# Side chains at an antibody interface with YgiN

The starting design is an antibody Fv that sits across a helical face and the adjoining strands of its target, the quinol monooxygenase YgiN from Actinomycetes.

Target sequence: MQVMIRCKVKPDEVARNLELLETVYEELESVQPDGLRYATFQLEDKVTFVAFVEMEDGPGVLRPLEAFQRYRATLDERCDEPSVMTMLHEVGSYRFH

Starting design: VH: QVQLQQSGPRLVRPSQTLSLTCAISGDSITNADFPWNWIRQSPSRGLEWLGYTIYLGSFYNDYAVSVKSRITVNPDTSRNQFTLQLNSVTPEDTALYYCARNKIFGPLEYWGQGTLVTVSS VL: QSALTQPASVSGSPGQSITISCTGTSSDVMKLDGVSWYQQHPDKAPKVLLIYVSVRISGVSSRFSGSKSGNTASLTISGLQAEDQADYHCSSPSKTEPFVFGGGTKLTVL

Co-folded model of the target and the binder:
């Protein structure tokens, strides 16, 4: 299934959020977990972050990822608008496979 | 305000099925951000996570390895509740049972009042 | 045996500081970056105090602090008060389960 995760990070927490995300992607490149696709974008306002996540068998694939756990566990405390997960229905995909 | 209200029998005989219900108010069982969990507590093993259900376009369940062969968590969207079924119980399943909600990947923030279940002849 | 080990009990006097340890005993929970701490008074459900080792939940007193060194997370309670007498549980995700709990620590305030 596919989800979008959106949050608005406090301006003075943006640098910390980017630092944590860097470690998430270092971990993903190292572990290369099966059944997971994950992309994170920072919007032009610099404070809004949007992630797209595809998980074949639900969220359990993320559980052993320690950098992801560090990033996610404190995310809402860094936010003016806490994270919201929205279910997606794929209409099409090009080069995201 | 989110509240979890538990119900179910407090005495179950060995080999029978333990069945508990957790009714949700102030939130929806179909809220994608929140897994709905069962946890139990006993003097010998402390707190034990048993399993959850989460709605992500359909319901996904996950269960603790120790009970995986005997447990089912059943969501009921029409009543906004979820049930624990634990089959083939023994006296070692005697415990204080809690339902609880976490935000996905977050801590268990809201807990039911607890139900002490005794498994005895 | 739990993959997270806590002392069975600790005690302290009012005004003192005490520390409760939570040690990962397997590779499955070796890195305790996702550790949470719960306080449980008698006949009550657990209440989360800290998440991610050291982040206090809103409304939790600054007398509660957390830290981590290697495979051991620690909860420190400074300025100990009578109402701090409770059971304390650490929790961490593992590879297979979202919540693995330590055995719990009974804190007695003398």
């Amino acid at each position: 299934m596919q989800v979008m995760i959106r949050c608005k990070v406090k301006p003075d927490e943006v640098a910390r959020n980017l630092e944590l995300l860097e470690t998430v992607y270092e971990e993903l490149e190292s572990v290369q977990p099966d059944g997971l696709r994950y992309a994170t974008f920072q919007l032009e306002d610099k404070v809004t972050f949007v992630a797209f996540v595809e998980m074949e068998d639900g969220p359990g694939v993320l559980r052993p990822l320690e950098a992801f756990q560090r990033y996610r566990a404190t995310l809402d405390e860094r936010c003016d608008e806490p994270s919201v997960m929205t279910m997606l229905h794929e209409v099409g995909s090009y080069r995201f496979h | 305000q989110v509240q979890l209200q538990q119900s179910g029998p407090r005495l179950v005989r060995p080999s029978q099925t333990l069945s508990l219900t957790c009714a949700i108010s102030g939130d929806s069982i179909t809220n994608a951000d929140f897994p709905w969990n069962w946890i139990r507590q006993s003097p010998s093993r402390g707190l034990e996570w048993l399993g959850y259900t989460i709605y992500l376009g359909s319901f996904y369940n996950d269960y603790a390895v120790s009970v995986k062969s005997r447990i089912t968590v059943n969501p009921d969207t029409s009543r906004n509740q979820f049930t624990l079924q634990l089959n083939s119980v023994t006296p070692e399943d005697t415990a204080l049972y809690y339902c609880a909600r976490n935000k996905i990947f977050g801590p268990l923030e809201y807990w039911g009042q607890g139900t002490l279940v005794t498994v005895s002849s | 045996q739990s993959a997270l080990t806590q002392p069975a009990s600790v005690s302290g006097s009012p005004g003192q500081s005490i520390t409760i340890s939570c040690t990962g005993t397997s590779s499955d929970v070796m890195k305790l970056d996702g550790v949470s701490w719960y306080q449980q008074h008698p006949d009550k459900a657990p209440k989360v105090l800290l998440i991610y080792v050291s982040v206090r939940i809103s409304g939790v007193s600054s007398r509660f602090s957390g830290s981590k060194s290697g495979n051991t997370a620690s909860l420190t309670i400074s300025g100990l008060q009578a109402e701090d007498q409770a059971d304390y549980h650490c929790s961490s995700p593992s590879k297979t389960e979202p919540f693995v709990f330590g055995g719990g620590t009974k804190l007695t305030v003398l």

The structures and binding outcomes here are all predictions, with no experimental measurements behind them. Numbering runs sequentially along each chain and follows no antibody scheme. Binder residues are marked VH or VL, and all others belong to the target.

At the centre, VH Phe105 rests against target Leu62, Phe68 and Arg72, while VH Lys103 forms a salt bridge with Asp76 and hydrogen bonds with Ser83. CDR-H1 meets the strand carrying Met85 and Met87, and CDR-H2 covers Met1, Gly58 and Pro59. VL Tyr52 and VL Val55 lie along the helical stretch from Gln69 to Glu77.

Each design is compared with the current lead, which at first is the starting design.

## The heavy-chain loops, from strand to helix

Q: Is VH Asp33→Glu expected to enhance or reduce affinity?

A: It is expected to do neither, so the starting design stays. The aspartate hydrogen-bonds to the backbone of target Met85, whereas the longer glutamate simply rests against that residue. The two interactions appear to be worth about the same.

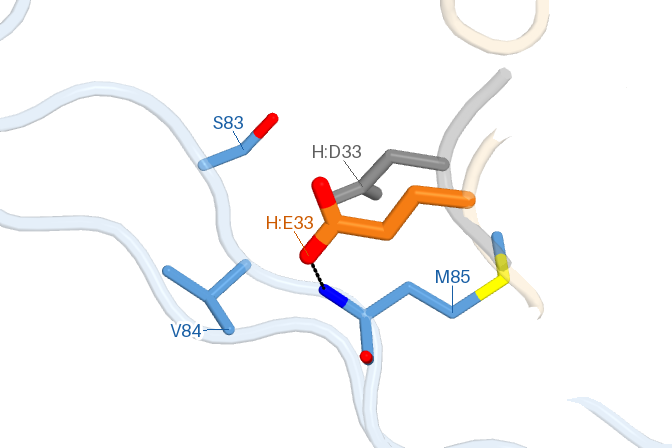
VH Asp33→Glu beside Ser83, Val84 and Met85, with the old side chain in gray, the new one in orange and target residues in blue. In every panel, a dashed line is a polar contact in that particular model; the description keeps to bonds found in a majority of the models.

Q: Plainly, do VH Lys103→Gln and VL Glu97→Tyr together help or harm binding?

A: They are predicted to harm it greatly, and neither is kept. Neutral glutamine cannot replace the lysine's salt bridge to target Asp76, while VL Glu97 only grazes Arg63 in the current lead. That makes the lysine the likelier cause, but this design isolates neither substitution and yields no reliable model of the complex.

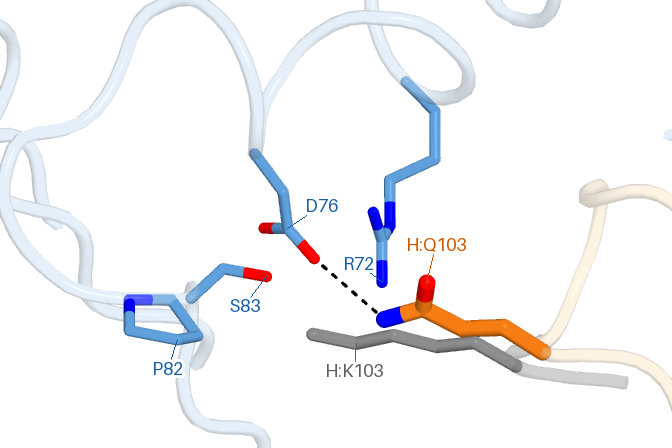
VH Lys103→Gln with target Arg72, Asp76, Pro82 and Ser83.

Q: Is the VH Lys103→Arg design going to bind better or worse?

A: Worse, by prediction, so lysine stays. Arginine preserves the charge, but its broad guanidinium group may fit poorly where lysine's compact tip reaches both target Asp76 and Ser83. Its placement is too uncertain to confirm this.

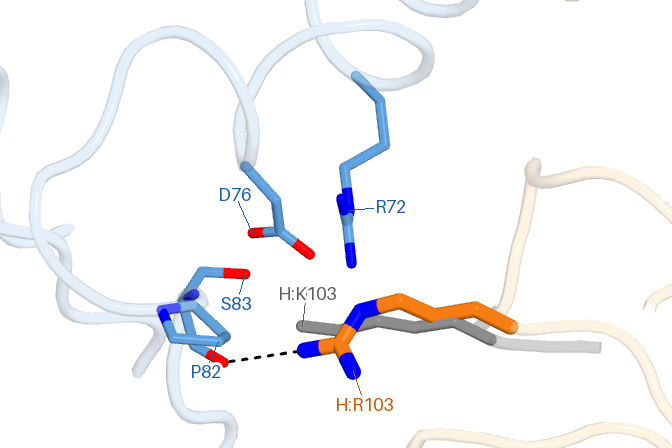
VH Lys103→Arg with target Arg72, Asp76, Pro82 and Ser83.

Q: Is VH Glu109→Lys a gain, a loss or neutral for binding?

A: A predicted gain, and it becomes the current lead. The glutamate has no lasting contact with the target, whereas the lysine forms a salt bridge with Glu77. Contacts also shift nearby: VH Asp33 pairs with Arg72, and VH Ile104 comes away from Pro59 and Met85. A positive charge facing an acidic patch is the simplest explanation for the gain.

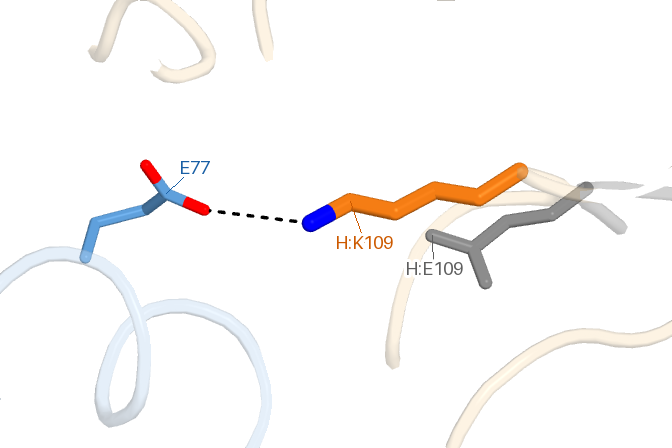
VH Glu109→Lys with target Glu77.

Q: What is the call on VH Gly57→Asp with VL Ile57→Pro: keep, cut or indifferent?

A: Cut; predicted binding worsens. The glycine barely reaches target Met87, and the aspartate puts a charge against nonpolar Met1. The proline gives up a light touch on Glu77, and elsewhere VH Ala32 loses Met85 and Met87. Either substitution could be responsible.

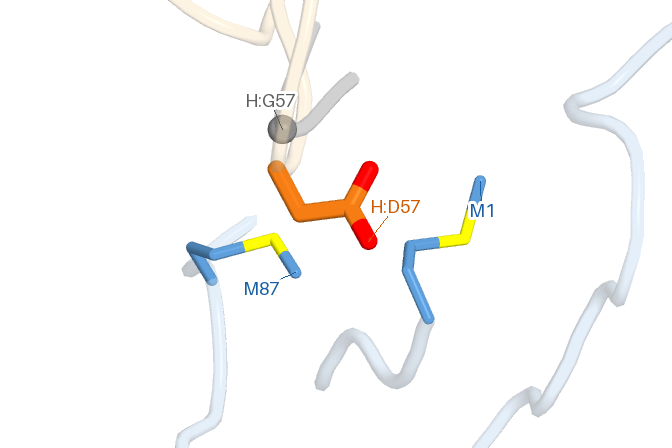
VH Gly57→Asp with target Met1 and Met87.

Q: Is VH Lys109→Gln worth making?

A: Probably not; binding is predicted to fall, and the lysine stays. Glutamine is long and polar but uncharged, and the salt bridge to target Glu77 disappears. Since lysine outperforms both glutamate and glutamine here, the benefit seems to involve the positive charge itself, beyond the removal of a negative one.

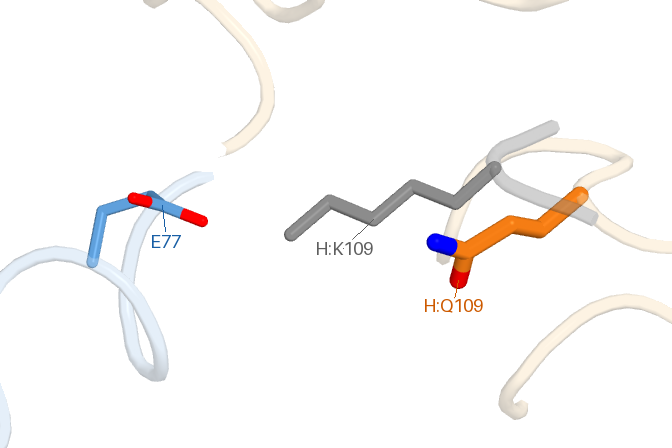
VH Lys109→Gln with target Glu77.

## The methionine strand and the central pocket

Q: Should VH Ala32→Pro raise or lower affinity?

A: It is expected to raise it, and this design becomes the current lead. Both residues lie against target Met85 and Met87. With proline, neighbouring VH Asp33 trades its salt bridge to Arg72 for contact with Val84 and a hydrogen bond to the Met85 backbone. The nonpolar ring may suit the methionines while steadying the loop along the strand.

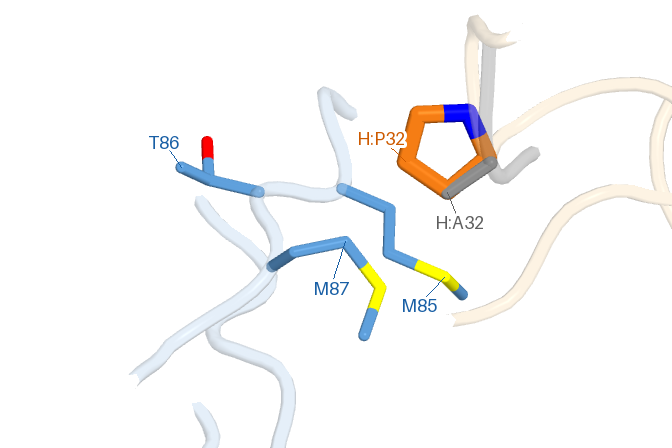
VH Ala32→Pro with target Met85, Thr86 and Met87.

Q: Does VH Phe105→Tyr help or harm binding?

A: It harms predicted binding, so phenylalanine stays. Tyrosine still meets target Phe68, Gln69, Arg72 and Ala73, but loses Leu62. Its hydroxyl probably suits the nonpolar end of this pocket poorly, since burying a polar group without a partner is costly.

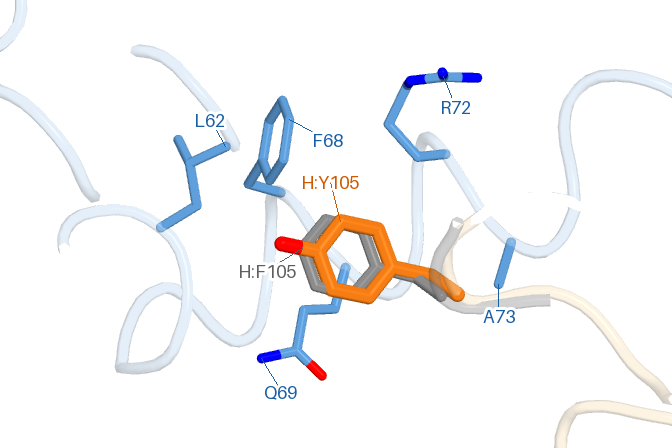
VH Phe105→Tyr with target Leu62, Phe68, Gln69, Arg72 and Ala73.

Q: Will a design with VH Pro32→Asp and VL Lys31→Ser bind better or worse?

A: Far worse, the prediction says, and both are dropped. The aspartate hydrogen-bonds to the backbone of target Met87 but no longer packs against it, and VH Asp33 leaves Val84 and the Met85 backbone for Arg72. The serine merely brushes Glu66, replacing a lysine with no stable contact in the current lead. Disruption along the strand looks the likelier cause, though the two effects are not separated.

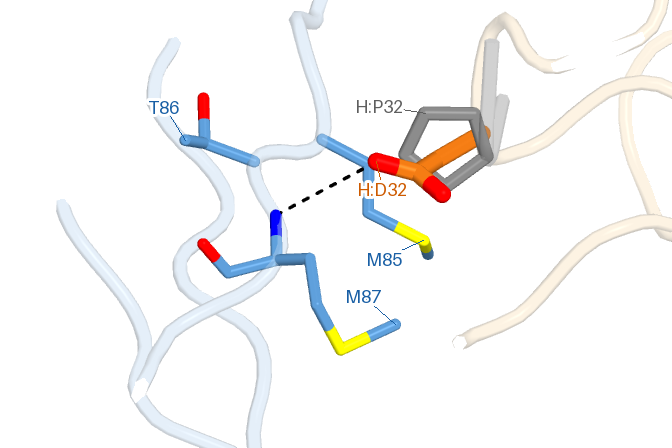
VH Pro32→Asp with target Met85, Thr86 and Met87.

Q: How should VH Gly106→Pro be labelled: gain, loss or neutral?

A: A large predicted loss, so glycine stays. Either residue only skims target Ala73, but with proline VL Tyr52 loses its contact with Ala73 and its hydrogen bond to the Arg70 backbone. The VL Ser58 backbone also loses a hydrogen bond to Glu77. Glycine allows backbone shapes that proline forbids, so an altered CDR-H3 may unseat the light chain beside it.

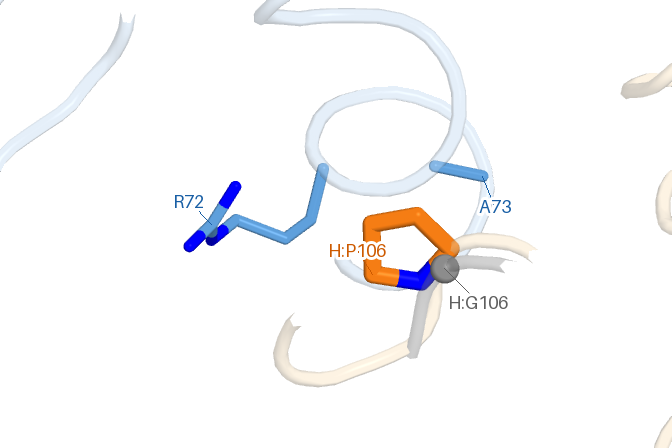
VH Gly106→Pro with target Arg72 and Ala73.

Q: Keep, cut or indifferent on VH Ile104→Gln?

A: Keep; computed binding improves, and this is now the current lead. The isoleucine by this point only grazes target Arg72, while glutamine lightly touches Pro59, Leu62, Arg72 and Met85. A flexible polar chain may suit this mixed surface, but such faint contacts do not settle the reason.

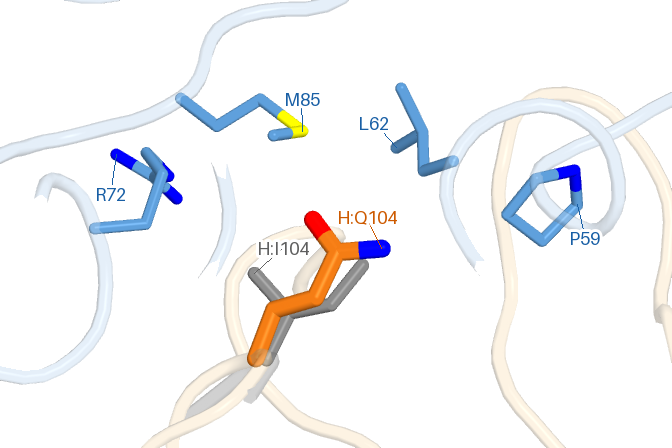
VH Ile104→Gln with target Pro59, Leu62, Arg72 and Met85.

## The acidic patch at Asp76 and Glu77

Q: Is it worth combining VL Val55→Ile with VL Ile57→Lys?

A: Probably, yes. A gain in binding is predicted, and both enter the current lead. VL Ile55 keeps valine's contact with target Glu77 and also reaches Thr74, while VL Lys57 turns a glancing contact with Glu77 into a salt bridge. VH Lys109 loses its own bridge to Glu77, so the glutamate effectively changes partners. The added packing, the new pairing or both could account for the gain.

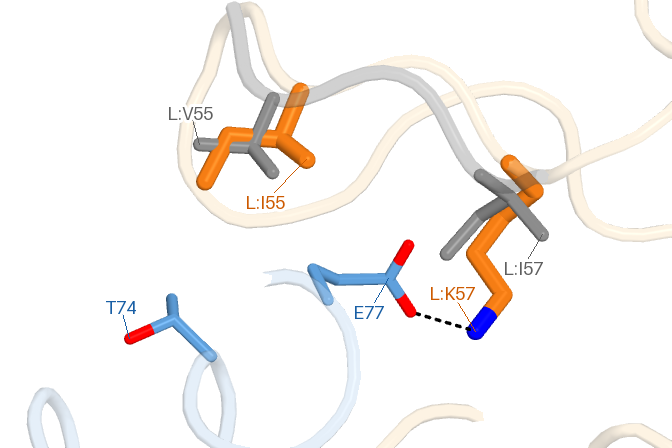
VL Val55→Ile and VL Ile57→Lys with target Thr74 and Glu77.

Q: On this lead, is VH Lys103→Arg expected to enhance or reduce affinity?

A: It is expected to reduce it sharply, and lysine stays. Arginine retains the salt bridge to target Asp76 and the hydrogen bond to the Ser83 backbone. However, it loses the bond to the Ser83 side chain and brings its positive charge close to Arg72. The site seems to depend on lysine's shape as well as its charge.

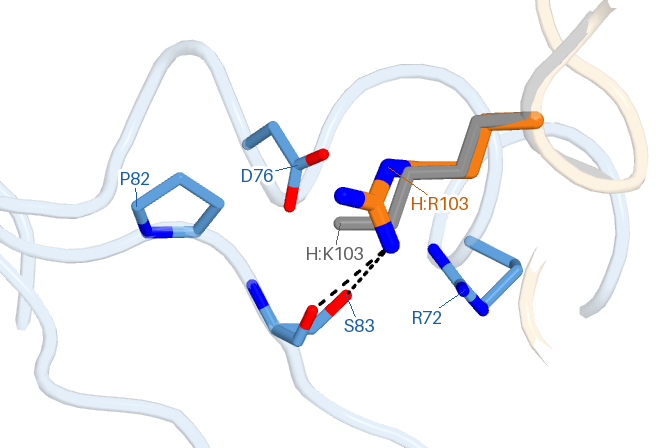
VH Lys103→Arg with target Arg72, Asp76, Pro82 and Ser83.

## CDR-H2 and the surface around Met1

Q: Put simply, does VH Tyr60→Thr help or harm?

A: It harms modelled binding and is not kept. The tyrosine spans target Met1, Gly58 and Pro59, whereas threonine scarcely reaches Met1 and Asp57. A short side chain probably cannot replace the ring's broad cover. Farther away, VH Phe105 and VL Tyr52 both lose contact with Ala73.

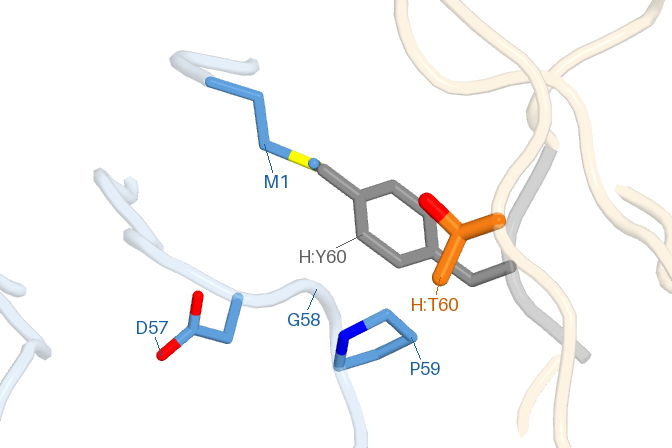
VH Tyr60→Thr with target Met1, Asp57, Gly58 and Pro59.

Q: Is the VH Gly57→Leu design going to bind more tightly or more weakly?

A: More weakly, by prediction, so glycine stays. Leucine settles against target Met1 and Met87, where glycine hardly touches, and VH Tyr55 also gains Met87. These added contacts do not explain the decline. The design with aspartate here also falls behind, so the loop may need glycine's backbone freedom.

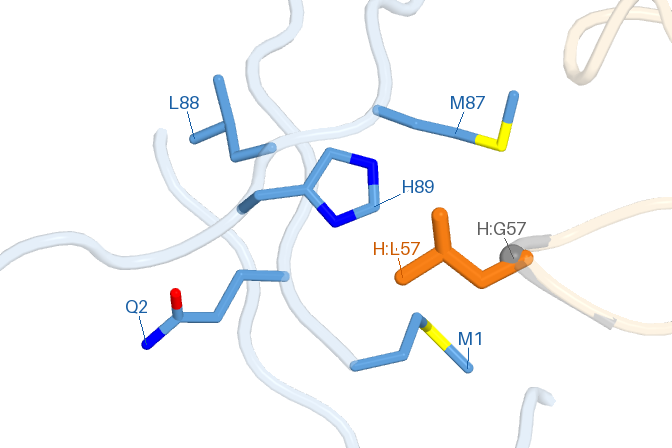
VH Gly57→Leu with target Met1, Gln2, Met87, Leu88 and His89.

## The light-chain rim

Q: Does VL Ile51→Tyr count as a gain, a loss or neutral?

A: A predicted loss, and isoleucine stays. This framework residue only brushes target Ala73 and Glu77, while tyrosine presses against Glu77 and hydrogen-bonds to it. Meanwhile VL Lys57 loses its salt bridge, VL Ile55 loses Thr74, and VL Tyr52 loses its bond to the Arg70 backbone. The bulky ring seems to displace more than it adds.

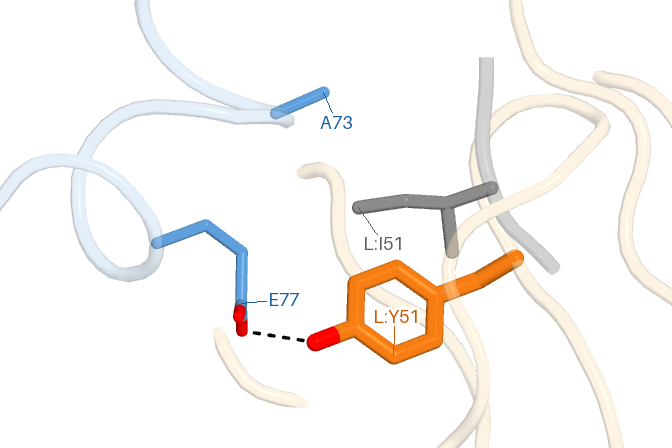
VL Ile51→Tyr with target Ala73 and Glu77.

Q: What is the call on VL Lys31→Thr: keep, cut or indifferent?

A: Indifferent; predicted binding is flat, and the current lead stands. The lysine pairs with target Glu66 in the starting design but has no consistent partner in this one, and threonine barely reaches that glutamate. A salt bridge that comes and goes probably contributes little.

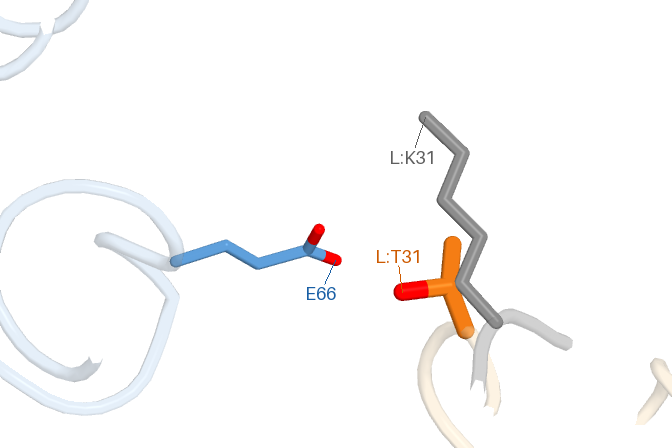
VL Lys31→Thr with target Glu66.

Q: Would VL Glu97→Arg be worthwhile?

A: Not for binding; no change is expected, and glutamate stays. Both side chains sit at the fringe of target Arg63. Even a charge reversal makes little difference, probably because water screens so loose a contact.

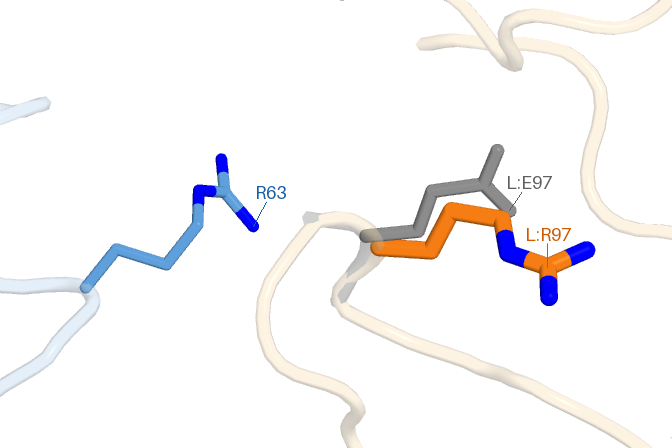
VL Glu97→Arg with target Arg63.

## The whole interface

The best design overall carries VH Ala32→Pro, VH Ile104→Gln, VH Glu109→Lys, VL Val55→Ile and VL Ile57→Lys. It is predicted to bind far better than the starting design, and its interface is modelled with confidence.

Final design: VH: QVQLQQSGPRLVRPSQTLSLTCAISGDSITNPDFPWNWIRQSPSRGLEWLGYTIYLGSFYNDYAVSVKSRITVNPDTSRNQFTLQLNSVTPEDTALYYCARNKQFGPLKYWGQGTLVTVSS VL: QSALTQPASVSGSPGQSITISCTGTSSDVMKLDGVSWYQQHPDKAPKVLLIYVSIRKSGVSSRFSGSKSGNTASLTISGLQAEDQADYHCSSPSKTEPFVFGGGTKLTVL

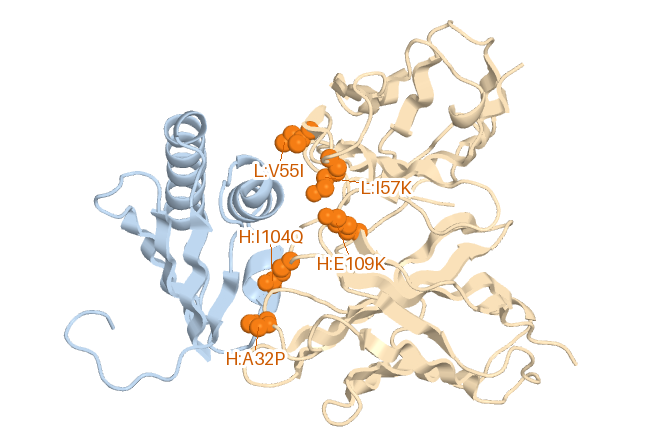
The whole final complex, with the target in pale blue, the binder in pale orange and side chains that differ from the start as orange spheres.

## What YgiN wants from a binder

At the centre, the predictions favor lysine at VH 103, joining target Asp76 and Ser83, and phenylalanine at VH 105, against Leu62 and Phe68. Between them, glutamine is preferred to isoleucine at VH 104. On the methionine-rich side, they favor proline at VH 32 against Met85 and Met87, and a broad aromatic ring at VH 60 over Met1, Gly58 and Pro59.

Around target Glu77, they favor positive charge. Lysine at VH 109 improves predicted binding by itself, and lysine at VL 57 does so together with isoleucine at VL 55. VL Tyr52 lies along the same helix, and several weaker designs disturb its contacts.

The predictions argue against arginine at VH 103, a hydroxyl on the VH 105 ring, a bulky ring at VL 51, and probably a negative charge at VH 32. They also favor leaving the glycines at VH 57 and VH 106 alone, although these hardly touch the target. VL 31 and VL 97 tolerate the single substitutions tried, and VH 33 accepts either acidic residue. A new contact is a poor guide by itself, so weigh it against what the loop and its neighbours give up.